# Nanobody mutations against a Pancrustacea rhodanese domain-containing protein

The target is a rhodanese domain-containing protein from Pancrustacea.

Target sequence: MGDETTPEIEYEALAAGVKDGSLIVIDVRNPEEIASQGRIPGSINIPLPEVPDVFKNLSDEEFASRFGFNKKSSKPLVFSCRSGRRAEAAIDNLLPFGLPNNYLLYRGSWSDWVEKGGEVEQA

Starting nanobody, numbered sequentially along the chain: EVQLVESGGGLVQPGGSLRLSCVGSGRTSDIFFMGWYRQAPGQEPEFLARIFRNGYIEYADSVKGRFTISRDLAKSTVYLQMDYLKPEDTAVYYCNAFVISSAKEAWGQGTQVTVSS

All structures and binding changes here are computed predictions, not measurements.

## CDR2 and the target loop around N101

The first trial, Y56K in the nanobody's CDR2, underperforms the starting design in silico. The tyrosine rests on target P100, whereas lysine lies against target N101 and hydrogen bonds to the backbone of target G98. Nearby, binder F52 takes over from binder N54 in packing against N101. The new hydrogen bond brings no net gain, perhaps because a long, charged side chain is costly to hold against this loop. The starting design remains the current lead.

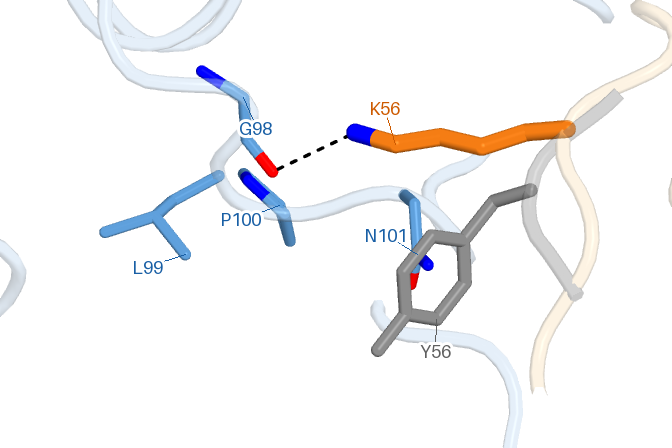
Y56K beside target G98, L99, P100 and N101, with the old side chain in gray, the new one in orange and target residues in blue. Each close-up shows one of several predicted models, with close polar atoms joined by dashes; the discussion ignores those that don't recur across predictions.

R50N, also in CDR2, is predicted to be deleterious. Both arginine and asparagine only graze target S74, so the contacts don't explain the drop. The arginine may help support the surrounding binder residues, and it stays in place.

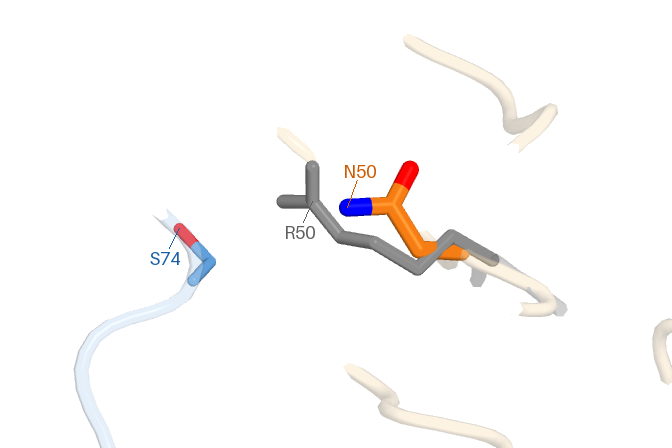
R50N with target S74.

## Around target P76 and the N-terminal stretch

Next comes F98M in CDR3, which underperforms by a wide margin in silico. Binder F98 sits on target P76, and with methionine there the complex can no longer be modelled with confidence. Aromatic faces pack well against proline rings, and a flexible methionine, although hydrophobic, probably cannot supply the same flat surface.

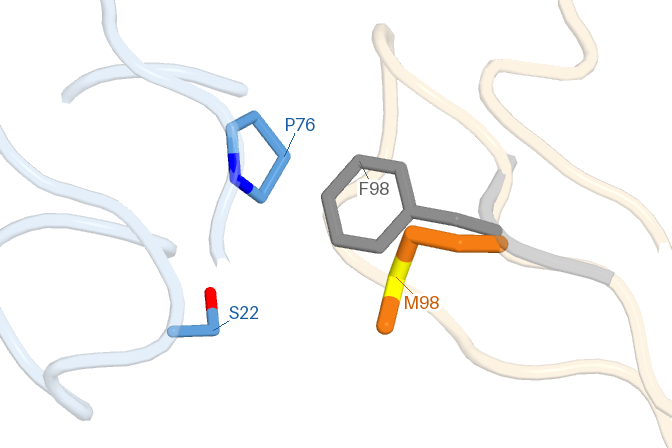
F98M laid onto the earlier design's pose, with target S22 and P76.

F98Y is predicted to be strongly deleterious. The ring that meets target P76 is retained, yet no reliable binding arrangement emerges. The only addition is a hydroxyl at the ring's tip, which may be crowded or buried without a hydrogen-bond partner. Phenylalanine stays for the next trial.

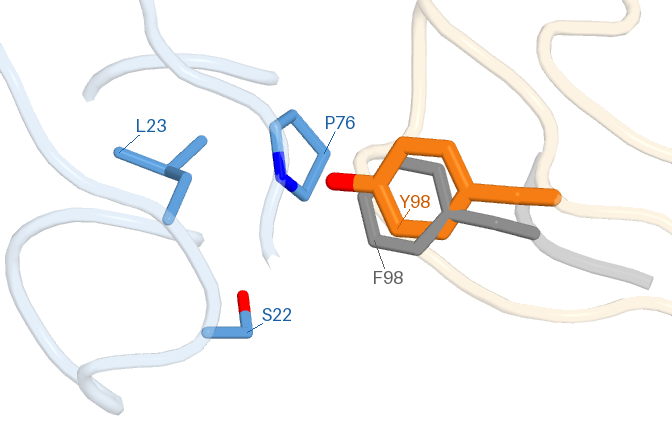
F98Y with target S22, L23 and P76.

Back in CDR2, R53W outperforms the current lead in silico. Arginine packs only against target P7. Tryptophan keeps that contact, extends along target E4, T5 and T6, and hydrogen bonds to the backbone of target N101. With acidic residues nearby, arginine might seem the natural choice, but it makes no salt bridge in the model. A likely reading is that the surface around P7 prefers an uncharged, hydrophobic partner. R53W is carried forward.

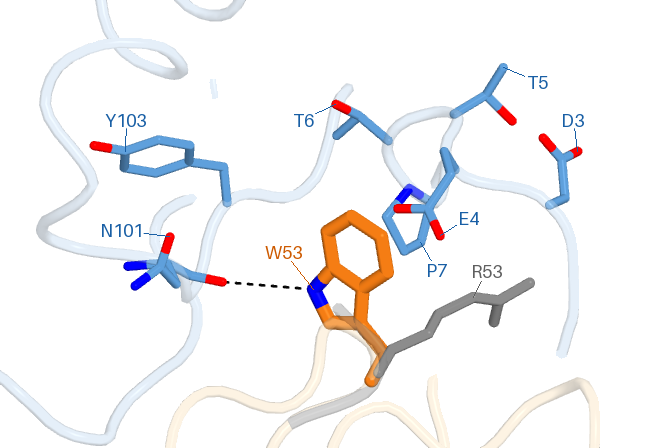
R53W with target D3 through P7, N101 and Y103.

The following trial pairs F33M in CDR1 with A103L in CDR3, and it underperforms severely in silico. In the current lead, binder F33 just brushes target S74, while binder A103 tucks against the helical target residue A13 and makes a backbone hydrogen bond to target S22. The double mutant has no dependable pose. Leucine could be too bulky for such a close approach, but the trial cannot assign the loss to either mutation, and both are dropped.

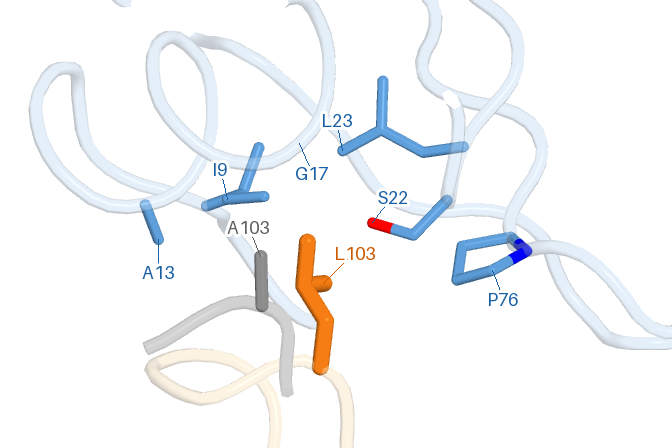
A103L with target I9, A13, G17, S22, L23 and P76.

On its own, F33P is predicted to be highly deleterious. The phenylalanine hardly meets target S74, so lost contact is an unlikely reason for the complex becoming uncertain. Proline restricts the backbone and removes its amide hydrogen, which could distort CDR1 right beside binder F32, a residue that packs extensively on the target.

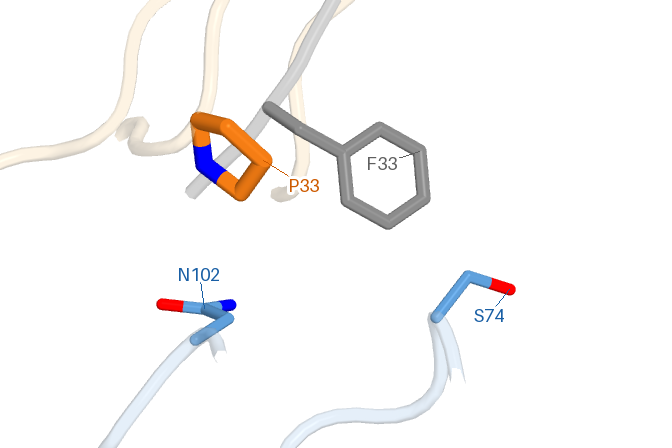
F33P with target S74 and N102.

With F98I, the design falls far below the current lead in silico. The phenylalanine contact with target P76 gives way to a complex that cannot be placed reliably. Isoleucine is shorter and branches close to the backbone. Taken with methionine, it suggests that hydrophobicity alone is not enough at this position.

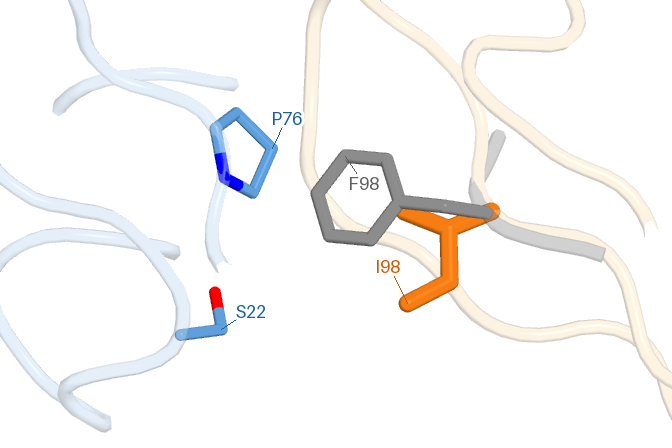
F98I laid onto the earlier design's pose, with target S22 and P76.

F98W is predicted to be beneficial. Tryptophan holds on to target P76 and also reaches target L23 and L104, while a contact between binder framework residue L73 and target M1 disappears. The broader indole plausibly covers this proline and leucine patch more completely, and it does so without tyrosine's projecting hydroxyl. The current lead now carries R53W and F98W.

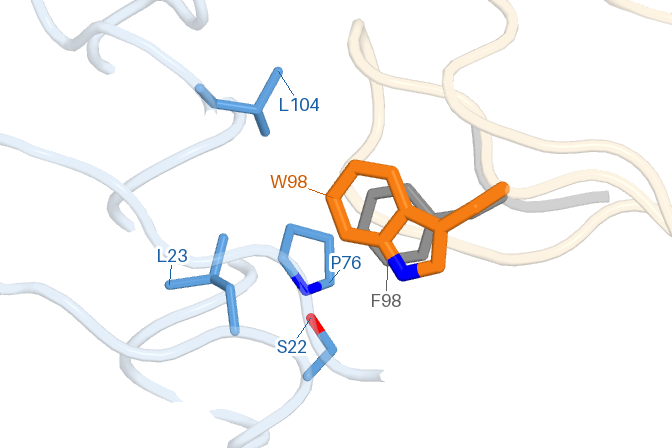
F98W with target S22, L23, P76 and L104.

## The edges near target N101 and A13

In CDR2, Y56F is predicted to be neutral. Without the hydroxyl, the ring's packing shifts from target P100 to the neighbouring N101. The hydroxyl appears to contribute little, and the current lead keeps its tyrosine.

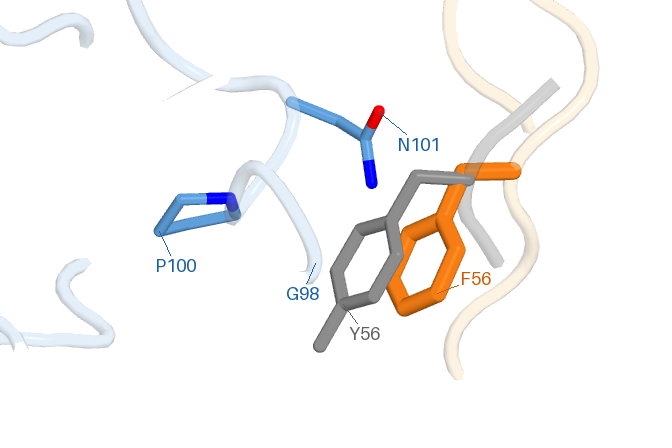
Y56F with target G98, P100 and N101.

Together, I31M in CDR1 and S102R in CDR3 outperform the current lead in silico. Neither isoleucine nor methionine at binder position 31 has a persistent target contact. Binder S102 skims target A13 and A16, and the arginine skims only A13. Elsewhere, binder W98 picks up target S22, binder F52 leaves target N102, and binder Y56 leaves target P100 and now lies against N101.

These contacts offer no clear explanation. A small adjustment in how the loops sit is possible, and neither mutation can be credited separately. Both go into the current lead.

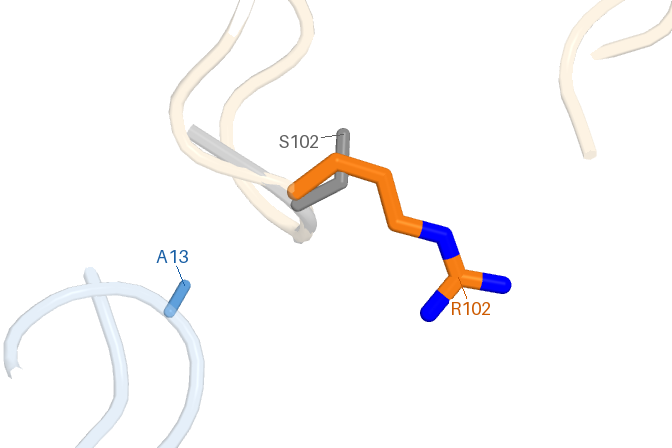
S102R with target A13.

The CDR2 pair Y56G and I57T comes out neutral in silico. Glycine reduces the tyrosine's packing on target N101 to a glancing touch, and threonine comes just within reach of N101, where isoleucine has no lasting contact. Unless the two mutations offset each other, the ring at position 56 is dispensable. Neither is kept.

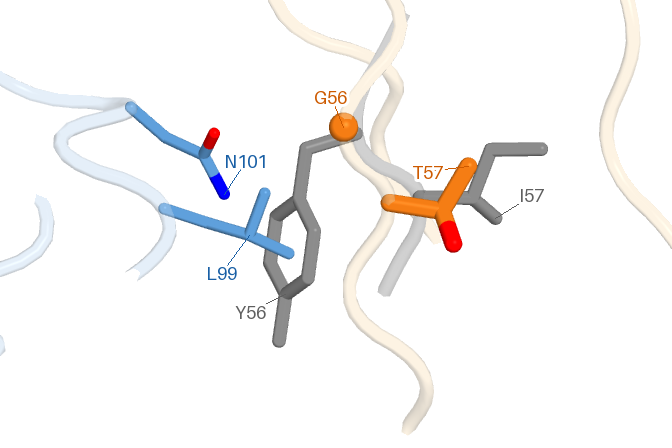
Y56G and I57T with target L99 and N101.

## CDR1 against target P76 and N102

F32L is predicted to be neutral. Binder F32 spans target P7, P76, N102, Y103 and L104. The smaller leucine keeps P76, N102 and L104 but gives up P7 and Y103, and binder W98 slips off target S22. Hydrophobic cover over the middle of this patch seems to be sufficient, even without an aromatic ring. F32 is retained.

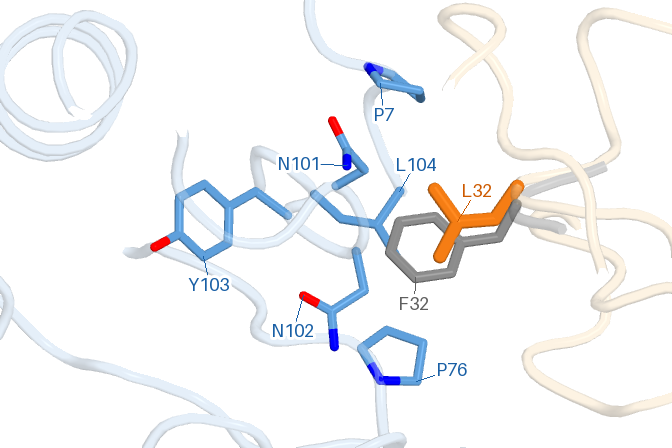
F32L with target P7, P76, N101, N102, Y103 and L104.

One residue along, F33L performs about as well as the current lead in silico. Leucine packs on target P76 and N102, where phenylalanine only brushes S74. Binder F52 gains target P100 and N102, and binder W53 forms a backbone-to-backbone hydrogen bond with target N101. In exchange, binder F32 loses target Y103 and W53 loses target T5 and T6.

The gains and losses apparently balance, and the mutation is not adopted. Tolerance of leucine here casts some suspicion on A103L in the earlier double mutant, though methionine need not behave like leucine.

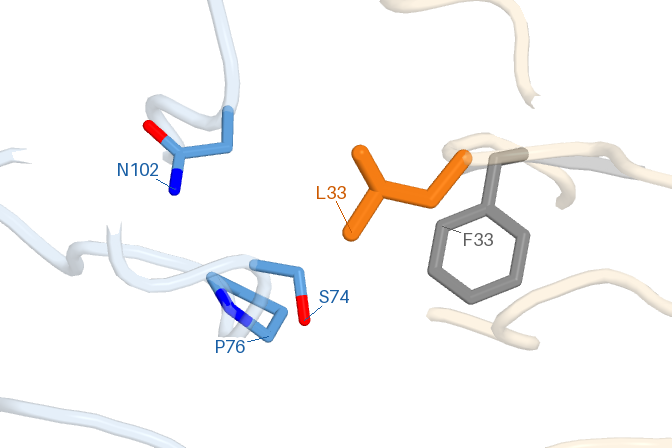
F33L with target S74, P76 and N102.

F32H underperforms in silico. Histidine keeps the phenylalanine's packing on target P76, N102, Y103 and L104, loses P7, and adds hydrogen bonds to N102 and the Y103 backbone. Binder F52 gains target N102, while binder W98 loses target S22.

Leucine gives up the same P7 and S22 contacts at no predicted cost, so polarity is the more likely problem. Burying an imidazole beside P76 and L104 means stripping away its water, and the new hydrogen bonds may not repay that cost. The current lead is unchanged.

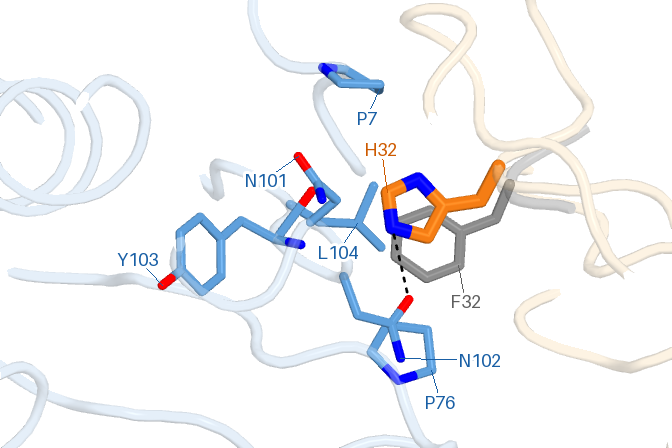
F32H with target P7, P76, N101, N102, Y103 and L104.

## CDR2 and CDR3 across the target face

Y56A is predicted to be neutral and is not carried forward. Alanine still packs against target N101, as tyrosine does. This single mutation shows more directly that the model does not depend on the ring. It also suggests that the earlier Y56K penalty comes from something lysine introduces, such as its charge.

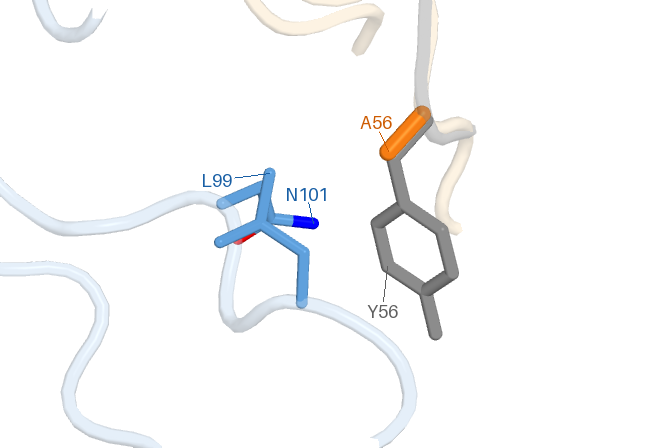
Y56A with target L99 and N101.

Combining W53K with N54A in CDR2 is predicted to be strongly deleterious. Tryptophan's packing along target E4 to P7 and its hydrogen bond to the N101 backbone are gone, and lysine only grazes target D3 and P7. Alanine still packs on target N101 but cannot make the hydrogen bond that binder N54 provides. Binder F52 and Y56 regain target N102 and P100, respectively, while binder W98 loses target S22.

Poor cover of P7 and weaker anchoring at N101 could both contribute, and their effects cannot be separated here. Both mutations are discarded.

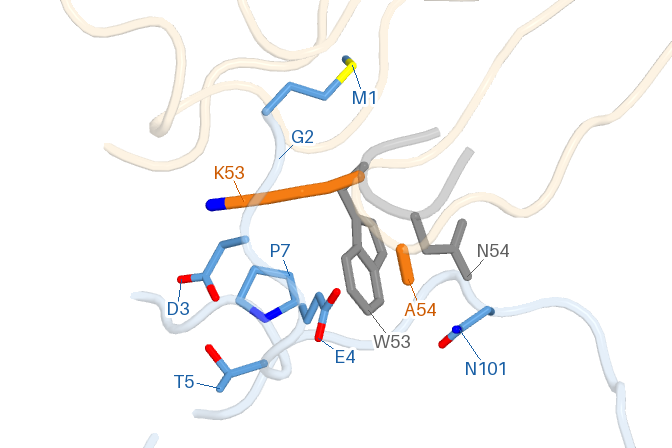
W53K and N54A with target M1 through T5, P7 and N101.

In CDR3, W98I underperforms heavily in silico. Binder W98 bridges target S22, L23, P76 and L104, and with isoleucine there is again no trustworthy model of the complex. The other mutations in the current lead do not make up for the missing ring, which supports a central role for this position.

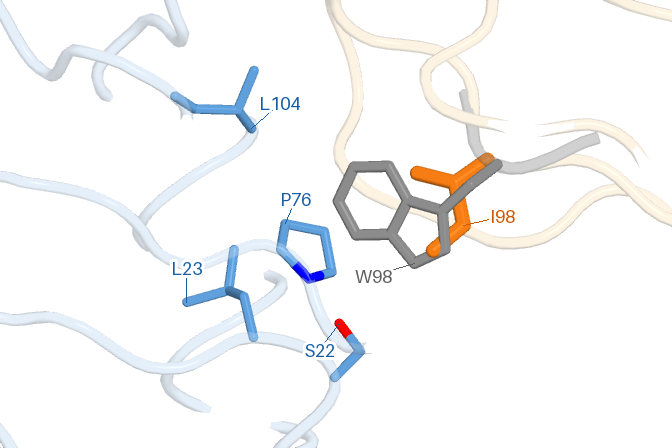
W98I with target S22, L23, P76 and L104.

For W53I in CDR2, the predicted effect is neutral. Isoleucine packs only on target P7, giving up tryptophan's contacts with E4, T5 and T6 and its hydrogen bond to the N101 backbone. Binder F52 gains target N102, and binder I100 loses target P7.

Arginine also packs only on P7, yet it ranks below tryptophan in an earlier background. The advantage of R53W may therefore owe more to hydrophobic character than to extra reach or the hydrogen bond. The current lead keeps W53.

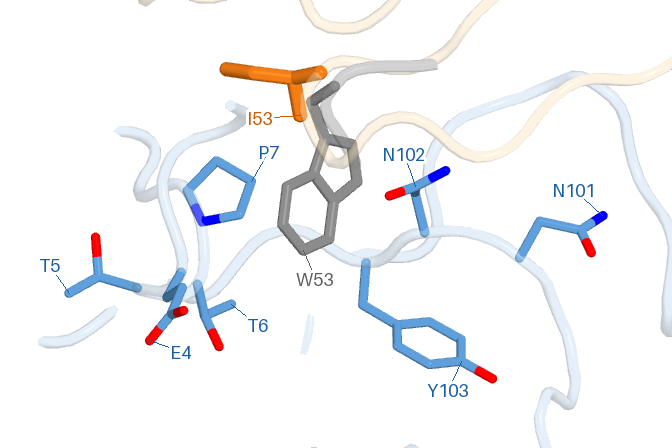
W53I with target E4 through P7 and N101 through Y103.

## What the predictions favor at this interface

The best design overall carries I31M, R53W, F98W and S102R. It far outperforms the starting nanobody in silico, and its interface is modelled with confidence.

Final sequence: EVQLVESGGGLVQPGGSLRLSCVGSGRTSDMFFMGWYRQAPGQEPEFLARIFWNGYIEYADSVKGRFTISRDLAKSTVYLQMDYLKPEDTAVYYCNAWVISRAKEAWGQGTQVTVSS

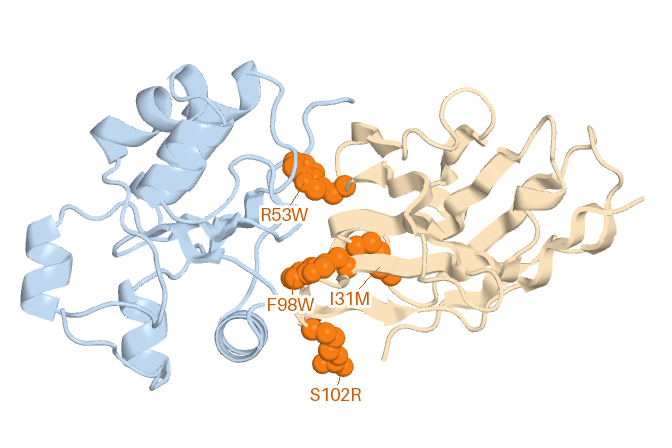
The whole final complex, with the target in pale blue, the binder in pale orange and the side chains that differ from the start as orange spheres.

The predictions favor hydrophobic cover over the patch formed by target P7, L23, P76 and L104. Binder position 98 is the most demanding of those tested. Tryptophan does best and phenylalanine is workable, while methionine, isoleucine and tyrosine are strongly disfavored. Binder position 32 needs a nonpolar side chain, either phenylalanine or leucine, and position 53 does well with tryptophan or isoleucine against target P7.

Around that core, binder I100 packs on target P7, I9 and L104, though it is never varied. Binder A103 fits against target A13 with its backbone bonded to S22, and binder N54 hydrogen bonds to target N101. Keeping both is the cautious choice, since each is changed only within a strongly deleterious pair. M31 and R102 are favored together, without a clear structural reason. Binder position 56 is permissive, accepting tyrosine, phenylalanine or alanine, and position 33 takes phenylalanine or leucine.

The predictions argue against proline at binder position 33, asparagine in place of R50, and a return to a positive charge at 53. They also disfavor histidine at 32 and lysine at 56, even though both add hydrogen bonds. On this target, the modelled gains that can be explained come from well-fitted hydrophobic side chains over P7 and the P76 patch.